Client: Which surface of the target, a MAGE domain-containing protein from birds (Neognathae), does my helical minibinder cover?

Target sequence: MSQRKRSRGSGLTQGDDEDFSVVPTQSPSQVQRNLESRSQEEINRKVTELVQFLLVKDQKKIPIKRVDILKKVIREYKDVYSEIVNRAGRILQQVFGLQMVEIDTKHHIYILTSTLPRVEGENLKQ

Starting binder: MSLLLRILRKLLSKLEKAISFLKMMQKQAKRRFERYASRNGKEFTKEQRDEYEDFMDKFRKKLKKLEKEAKKVEDSLDDLDLDDFFKK

Modelled complex:
Amino acid sequence: MSQRKRSRGSGLTQGDDEDFSVVPTQSPSQVQRNLESRSQEEINRKVTELVQFLLVKDQKKIPIKRVDILKKVIREYKDVYSEIVNRAGRILQQVFGLQMVEIDTKHHIYILTSTLPRVEGENLKQ
Amino acid sequence: MSLLLRILRKLLSKLEKAISFLKMMQKQAKRRFERYASRNGKEFTKEQRDEYEDFMDKFRKKLKKLEKEAKKVEDSLDDLDLDDFFKK
Repeated sequence: MSQRKRSRGSGLTQGDDEDFSVVPTQSPSQVQRNLESRSQEEINRKVTELVQFLLVKDQKKIPIKRVDILKKVIREYKDVYSEIVNRAGRILQQVFGLQMVEIDTKHHIYILTSTLPRVEGENLKQ
Repeated sequence: MSLLLRILRKLLSKLEKAISFLKMMQKQAKRRFERYASRNGKEFTKEQRDEYEDFMDKFRKKLKKLEKEAKKVEDSLDDLDLDDFFKK
């Protein structure tokens, strides 16, 4: 076989966390398939860990990097990253009134913001 | 001081720091939930309360496990301190 160029570490490695810009656009069916191959208990544990991680960063006022989410929380569950983040975002919103906002789309940096009080809660749901 | 005693003391210190950190996180999560409930002005749905309780239960279970492990290390240190105190 002729020699390949551009192969960086062959095989499993692609070299790569930042280069692949981590949020691979996965089809809905690929994400569903990945979810089915994973224990729901493990997925729920990762969701809980992510919420905990995000609350800590927010308390310390440290911006949250996607690479740190992947490296410190998601780790081997990258194939279901978007689902874990979506579920964590729902808990943040519904339980804590927080929204995860991307403040740097180039480097994928996030903060948590308080959702505004609902106008409905105080004014016009008549 | 024996090497084992030093290792166990370091392990206990790490467990105590982890316990303290989780207690702080538990308190912060509770404060955020209460602040949101107070400011939102609406009744929480059953799903919202269930999610909060499930999330908090995971803190309680993890704390219980760490406290149990810290107790075991503490008991081992007490045994070694008796040996180190001399003979026997």

Consultant: Mainly two helical stretches, target Thr48 to Gln59 and Arg90 to Phe96, where greasy side chains lie among polar ones. Both binder helices rest there. Nothing we discuss has been made or tested; structures and binding effects alike are predictions. Each round is compared with the reference, the best design so far.

Client: Is F55L an upgrade for binding?

Consultant: No, it's a large predicted downgrade. Binder Phe55, on helix 2, lies against target Thr48, Val51, Gln52, Leu55 and Phe96. With leucine, no reliable pose emerges, suggesting that this patch needs the broad aromatic ring.

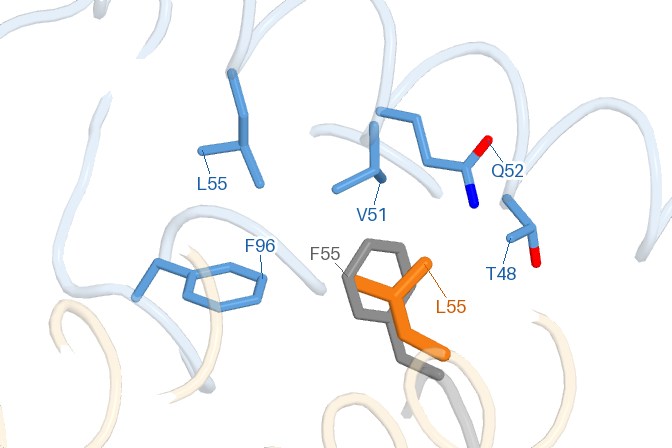
F55L beside target Thr48, Val51, Gln52, Leu55 and Phe96, with the old side chain gray, the new one orange and the target blue. Throughout, dashed lines are the polar contacts of just the one model drawn; some don't hold up in repeat predictions, and the text doesn't count them.

Client: Does R39E/Y52L raise, lower or preserve binding?

Consultant: It lowers predicted binding sharply. Binder Arg39 only grazes target Pro117, while binder Tyr52 covers target Val95. The variant has no dependable placement, and either the charge reversal or the lost ring could be responsible.

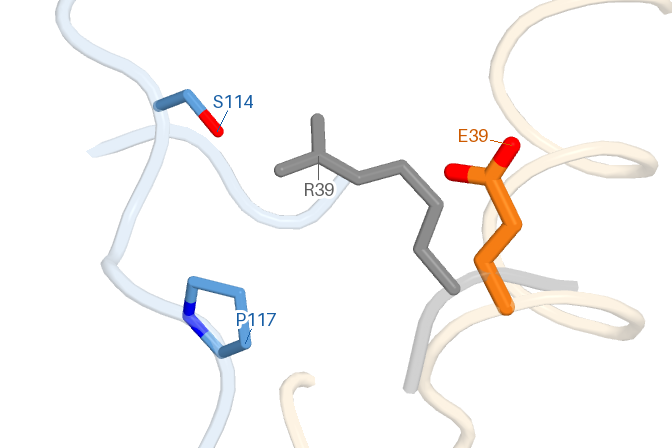
R39E near target Ser114 and Pro117.

Client: Which way does affinity move with F21L?

Consultant: Nowhere much, by prediction. Binder Phe21, on helix 1, touches target Val56, whereas leucine makes no lasting contact, so that interaction seems dispensable. We keep the starting design.

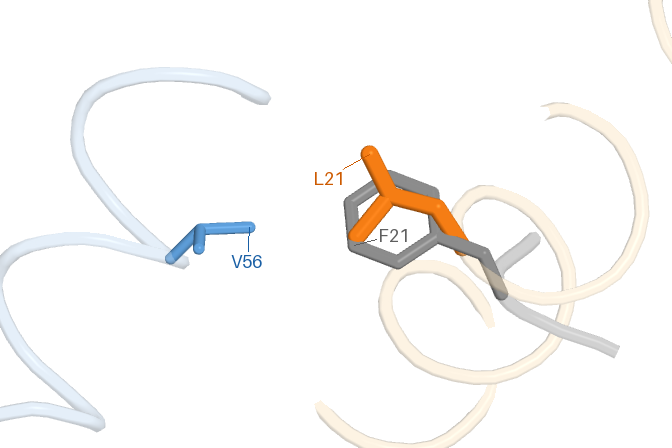
F21L near target Val56.

Client: Is Y52W an improvement?

Consultant: No, it's a steep computed downgrade. Binder Tyr52 rests on target Val95, but tryptophan leaves the docking uncertain. Being aromatic is apparently not enough; the larger ring system may not fit.

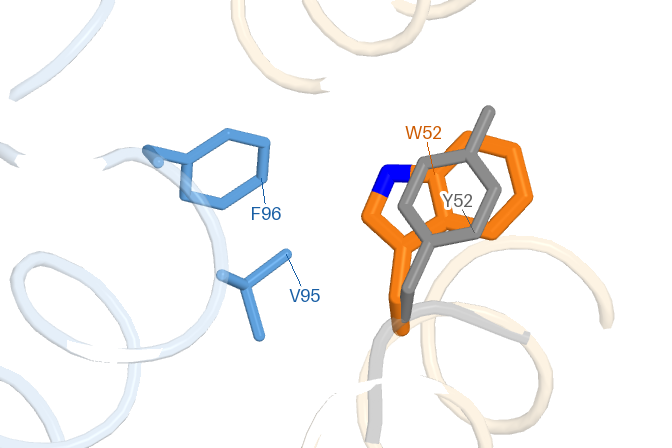
Y52W beside target Val95 and Phe96.

Client: Does A18D/Y36F/S76E strengthen, weaken or preserve binding?

Consultant: It's predicted to strengthen it, and becomes the reference. Binder position 36, on helix 1, keeps target Val95, Phe96 and Gly97 but lets go of Gln94. Shedding the hydroxyl may suit that largely nonpolar spot. Binder positions 18 and 76 have no regular target contact before or after, but could act indirectly, so the credit can't be assigned.

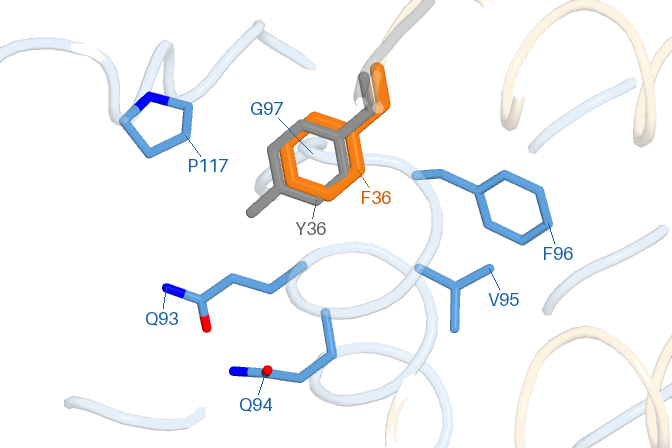
Y36F with target Gln94, Val95, Phe96 and Gly97.

Client: Where does R39K/E51D take affinity?

Consultant: Downward, in the prediction. Binder Arg39 leans on target Leu116, and binder Glu51 forms a salt bridge with target Arg90. The variant keeps both charges yet lacks a trustworthy pose, so reach or shape may matter at one or both sites.

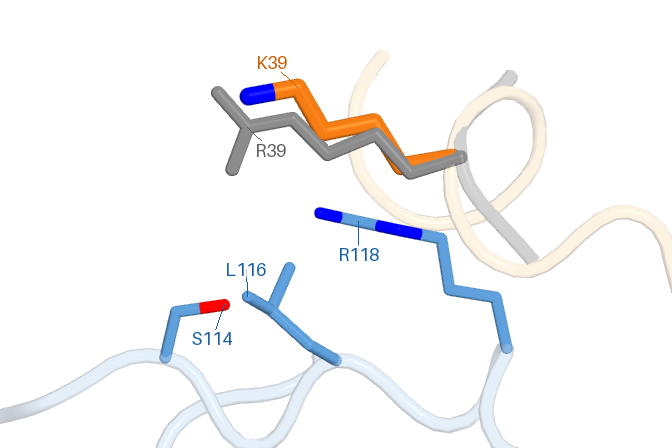
R39K near target Ser114, Leu116 and Arg118.

Client: Is K42S/F55M a step up?

Consultant: No, it's a big predicted step down, with no clear binding position. Binder Lys42 sits in the loop without a stable target contact, while Phe55 meets target Thr48, Val51, Gln52 and Phe96. Flexible methionine probably replaces that ring poorly, though the loop mutation may contribute.

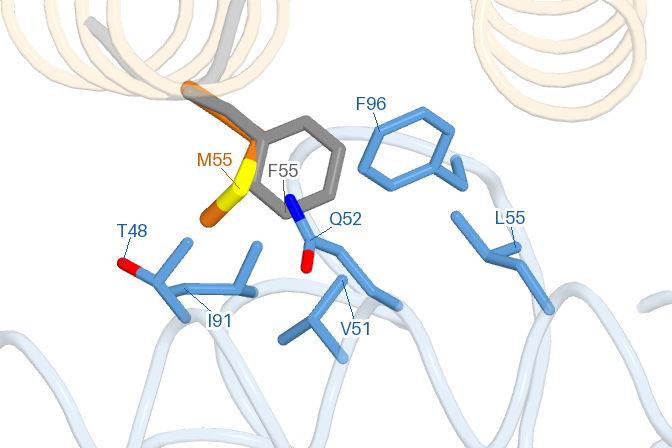
F55M among target Thr48, Val51, Gln52 and Phe96.

Client: Does F33D/F55I raise, lower or preserve binding?

Consultant: It greatly lowers computed binding, and the pose becomes unreliable. Binder Phe33 covers target Val95 and Phe96, where aspartate would put a charge against greasy groups. Isoleucine also removes the binder's Phe55 ring. Either could be enough.

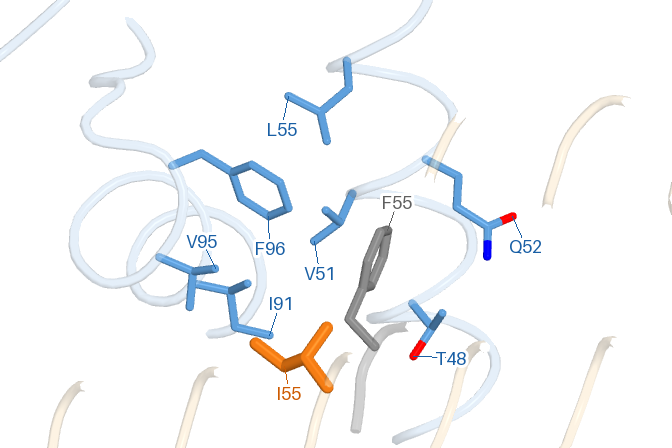
F55I with target Thr48, Val51, Gln52 and Phe96.

Client: Which direction does affinity go with F36I/F59N?

Consultant: Far downward, as modelled. Binder Phe36 lies over target Val95, Phe96 and Gly97, and binder Phe59 against target Gln52. Smaller side chains at both sites give no convincing complex, perhaps because too much contact surface disappears.

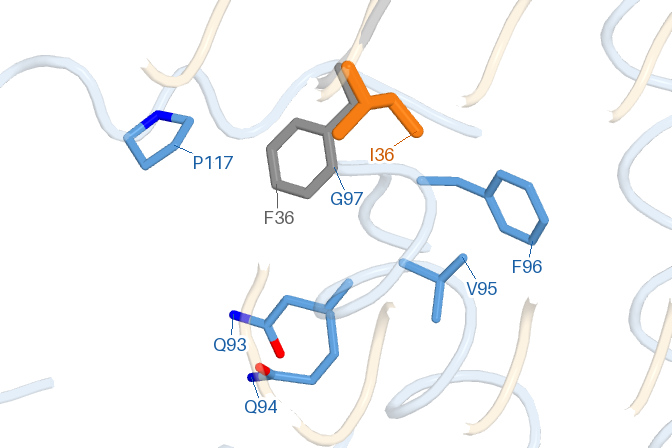
F36I beside target Val95, Phe96 and Gly97.

Client: Is K58I an upgrade?

Consultant: No, it's a predicted downgrade. Lysine and isoleucine at this helix 2 position both touch target Thr48, and binder Arg39 even gains a salt bridge to target Glu122. The contacts don't explain the decline.

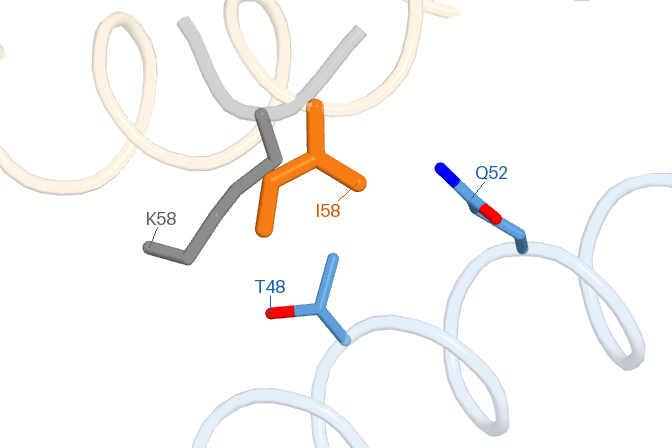
K58I near target Thr48 and Gln52.

Client: Does K42G help, hurt or preserve binding?

Consultant: It's expected to hurt. Neither residue makes a persistent target contact, so the interface offers no explanation. Glycine might loosen the loop joining the binder's helices.

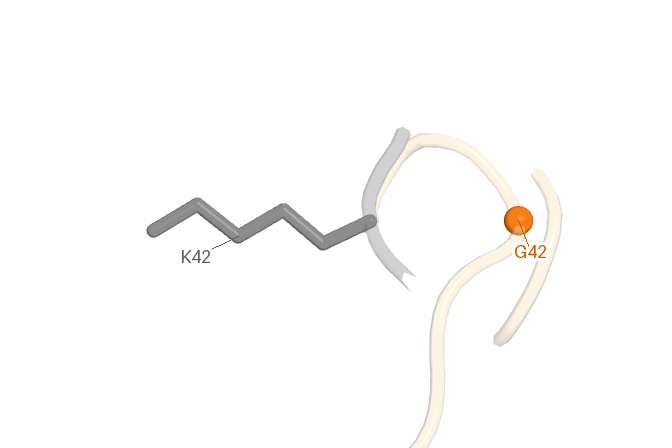
K42G, with no target residue near enough to draw.

Client: How does affinity shift with Y52W/F55T/F59Q?

Consultant: Steeply downward, by prediction, with no credible pose. The three original helix 2 rings cover target Val95, Phe96, Thr48, Val51 and Gln52. Y52W already fares badly alone, so this says little about the other two mutations.

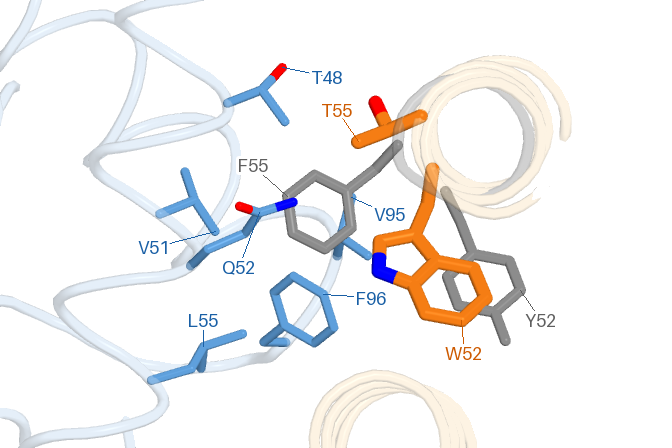
F55T and Y52W with target Thr48, Val51, Gln52, Val95 and Phe96.

Client: Does A29V/F36K improve on the reference?

Consultant: No, it's a major computed downgrade, and the placement is uncertain. Binder Ala29 sits against target Phe96, where valine may be too bulky. Lysine at binder position 36 would bring charge to target Val95, Phe96 and Gly97. The two effects can't be separated.

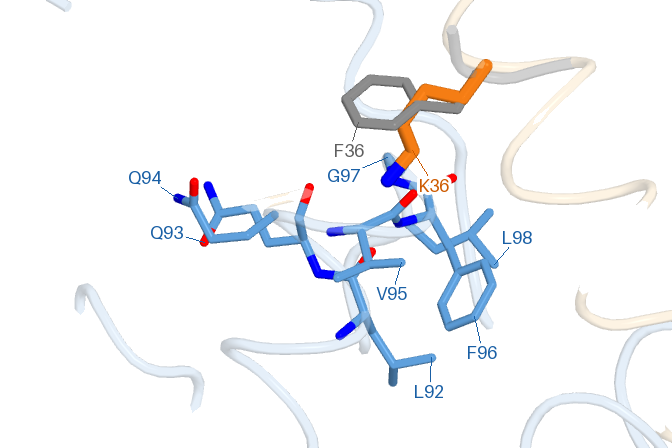
F36K beside target Val95, Phe96 and Gly97.

Client: Does N40V raise, lower or preserve binding?

Consultant: It raises predicted binding and joins the reference. Neither residue at this helix 1 position steadily touches the target, but neighboring binder Arg39 gains a hydrogen bond to the backbone of target Pro117. Valine may help indirectly by positioning that neighbor.

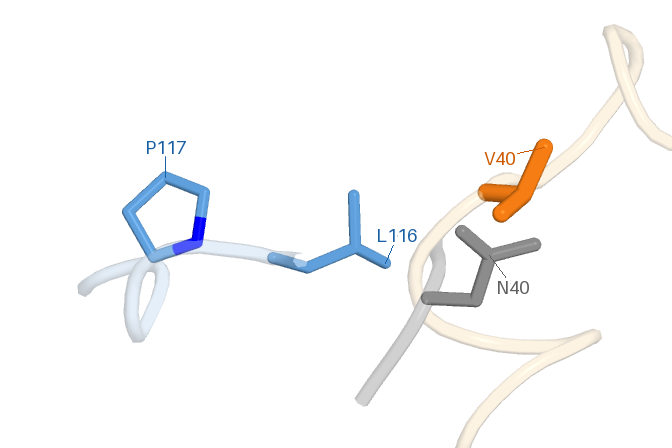
N40V near target Leu116 and Pro117.

Client: Which way does affinity go with F59H/K62I?

Consultant: Upward, in the prediction, so both carry forward. Binder His59 keeps a ring against target Gln52 and adds a hydrogen bond, which suits that polar amide. Binder Ile62 reaches target Arg45 and Thr48, where lysine had no consistent contact. Either may supply the gain, which comes despite binder Lys65 approaching the like-charged target Arg45.

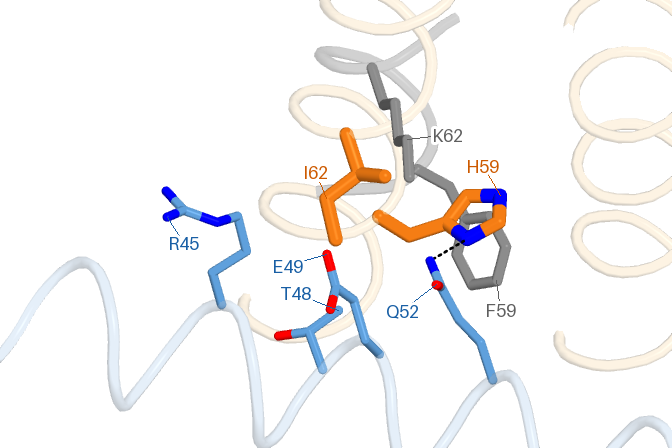
K62I and F59H with target Arg45, Thr48 and Gln52.

Client: Is F36I/E51I an upgrade?

Consultant: No, it's a large modelled downgrade. Binder Ile36 retains target Val95, Phe96, Gly97 and Leu116. Binder Ile51 meets target Ile91 and Gln94, where glutamate only brushed Gln94 and Val95, and binder Arg39 gains a salt bridge to target Glu122. However, binder Phe33 loses target Phe96, and binder Gln48 no longer nestles against target Gln94. The new contacts may come at the expense of the central fit.

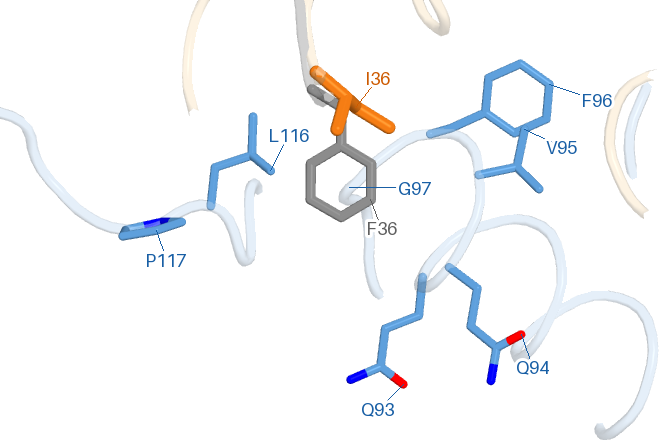
F36I with target Val95, Phe96, Gly97 and Leu116.

Client: Does Q28L/R32Y raise, lower or preserve binding?

Consultant: It raises computed binding and becomes the reference. On helix 1, binder Gln28 touches only target Gln59, while leucine adds Leu55 and Val56. Binder Arg32 by now contacts just target Phe96; tyrosine also reaches Leu55, Asp58 and Leu98, hydrogen bonding to Asp58 and the Gln59 backbone. Together they seem to cover the greasy surface better while satisfying its polar rim. That apparently outweighs binder Ile62 losing target Arg45 and Thr48, and binder Gln48 losing side-on contact with target Gln94.

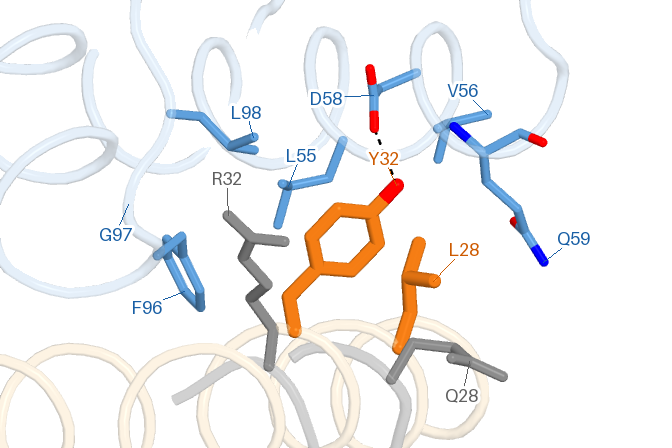
R32Y and Q28L with target Leu55, Val56, Asp58, Gln59, Phe96 and Leu98.

Client: Which design is best overall?

Consultant: The one carrying A18D/Q28L/R32Y/Y36F/N40V/F59H/K62I/S76E. Its predicted binding is far better than the start's, and its modelled interface is confident.

Final binder: MSLLLRILRKLLSKLEKDISFLKMMQKLAKRYFERFASRVGKEFTKEQRDEYEDFMDKHRKILKKLEKEAKKVEDELDDLDLDDFFKK

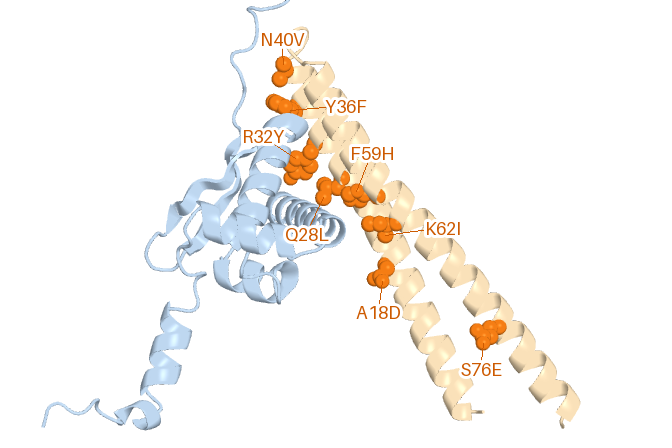
The final complex, with the target pale blue, the binder pale orange and side chains differing from the start as orange spheres.

Client: So what does this target want from a binder?

Consultant: The predictions favor a hydrophobic, largely aromatic cluster around target Val95 and Phe96. That means phenylalanine at binder positions 33, 36 and 55, tyrosine at 52, and small alanine at 29. The evidence is clearest at 52 and 55, where single mutations cost heavily; the others changed only in combinations.

Around that center, they favor binder Leu28 over target Leu55 and Val56, and rings that can hydrogen bond: binder Tyr32 toward target Asp58 and Gln59, and binder His59 toward target Gln52. Binder Met25 adds contact with target Gln52 and Leu55, and binder Gln48 bonds to the target's Gln94 backbone. Binder Val40 helps without steady contact, while position 21 tolerates leucine.

They argue against shrinking the central rings or replacing them with charges, and against tryptophan at binder position 52, isoleucine at 58 or glycine at 42. Nor do they reliably reward an extra salt bridge at the edge.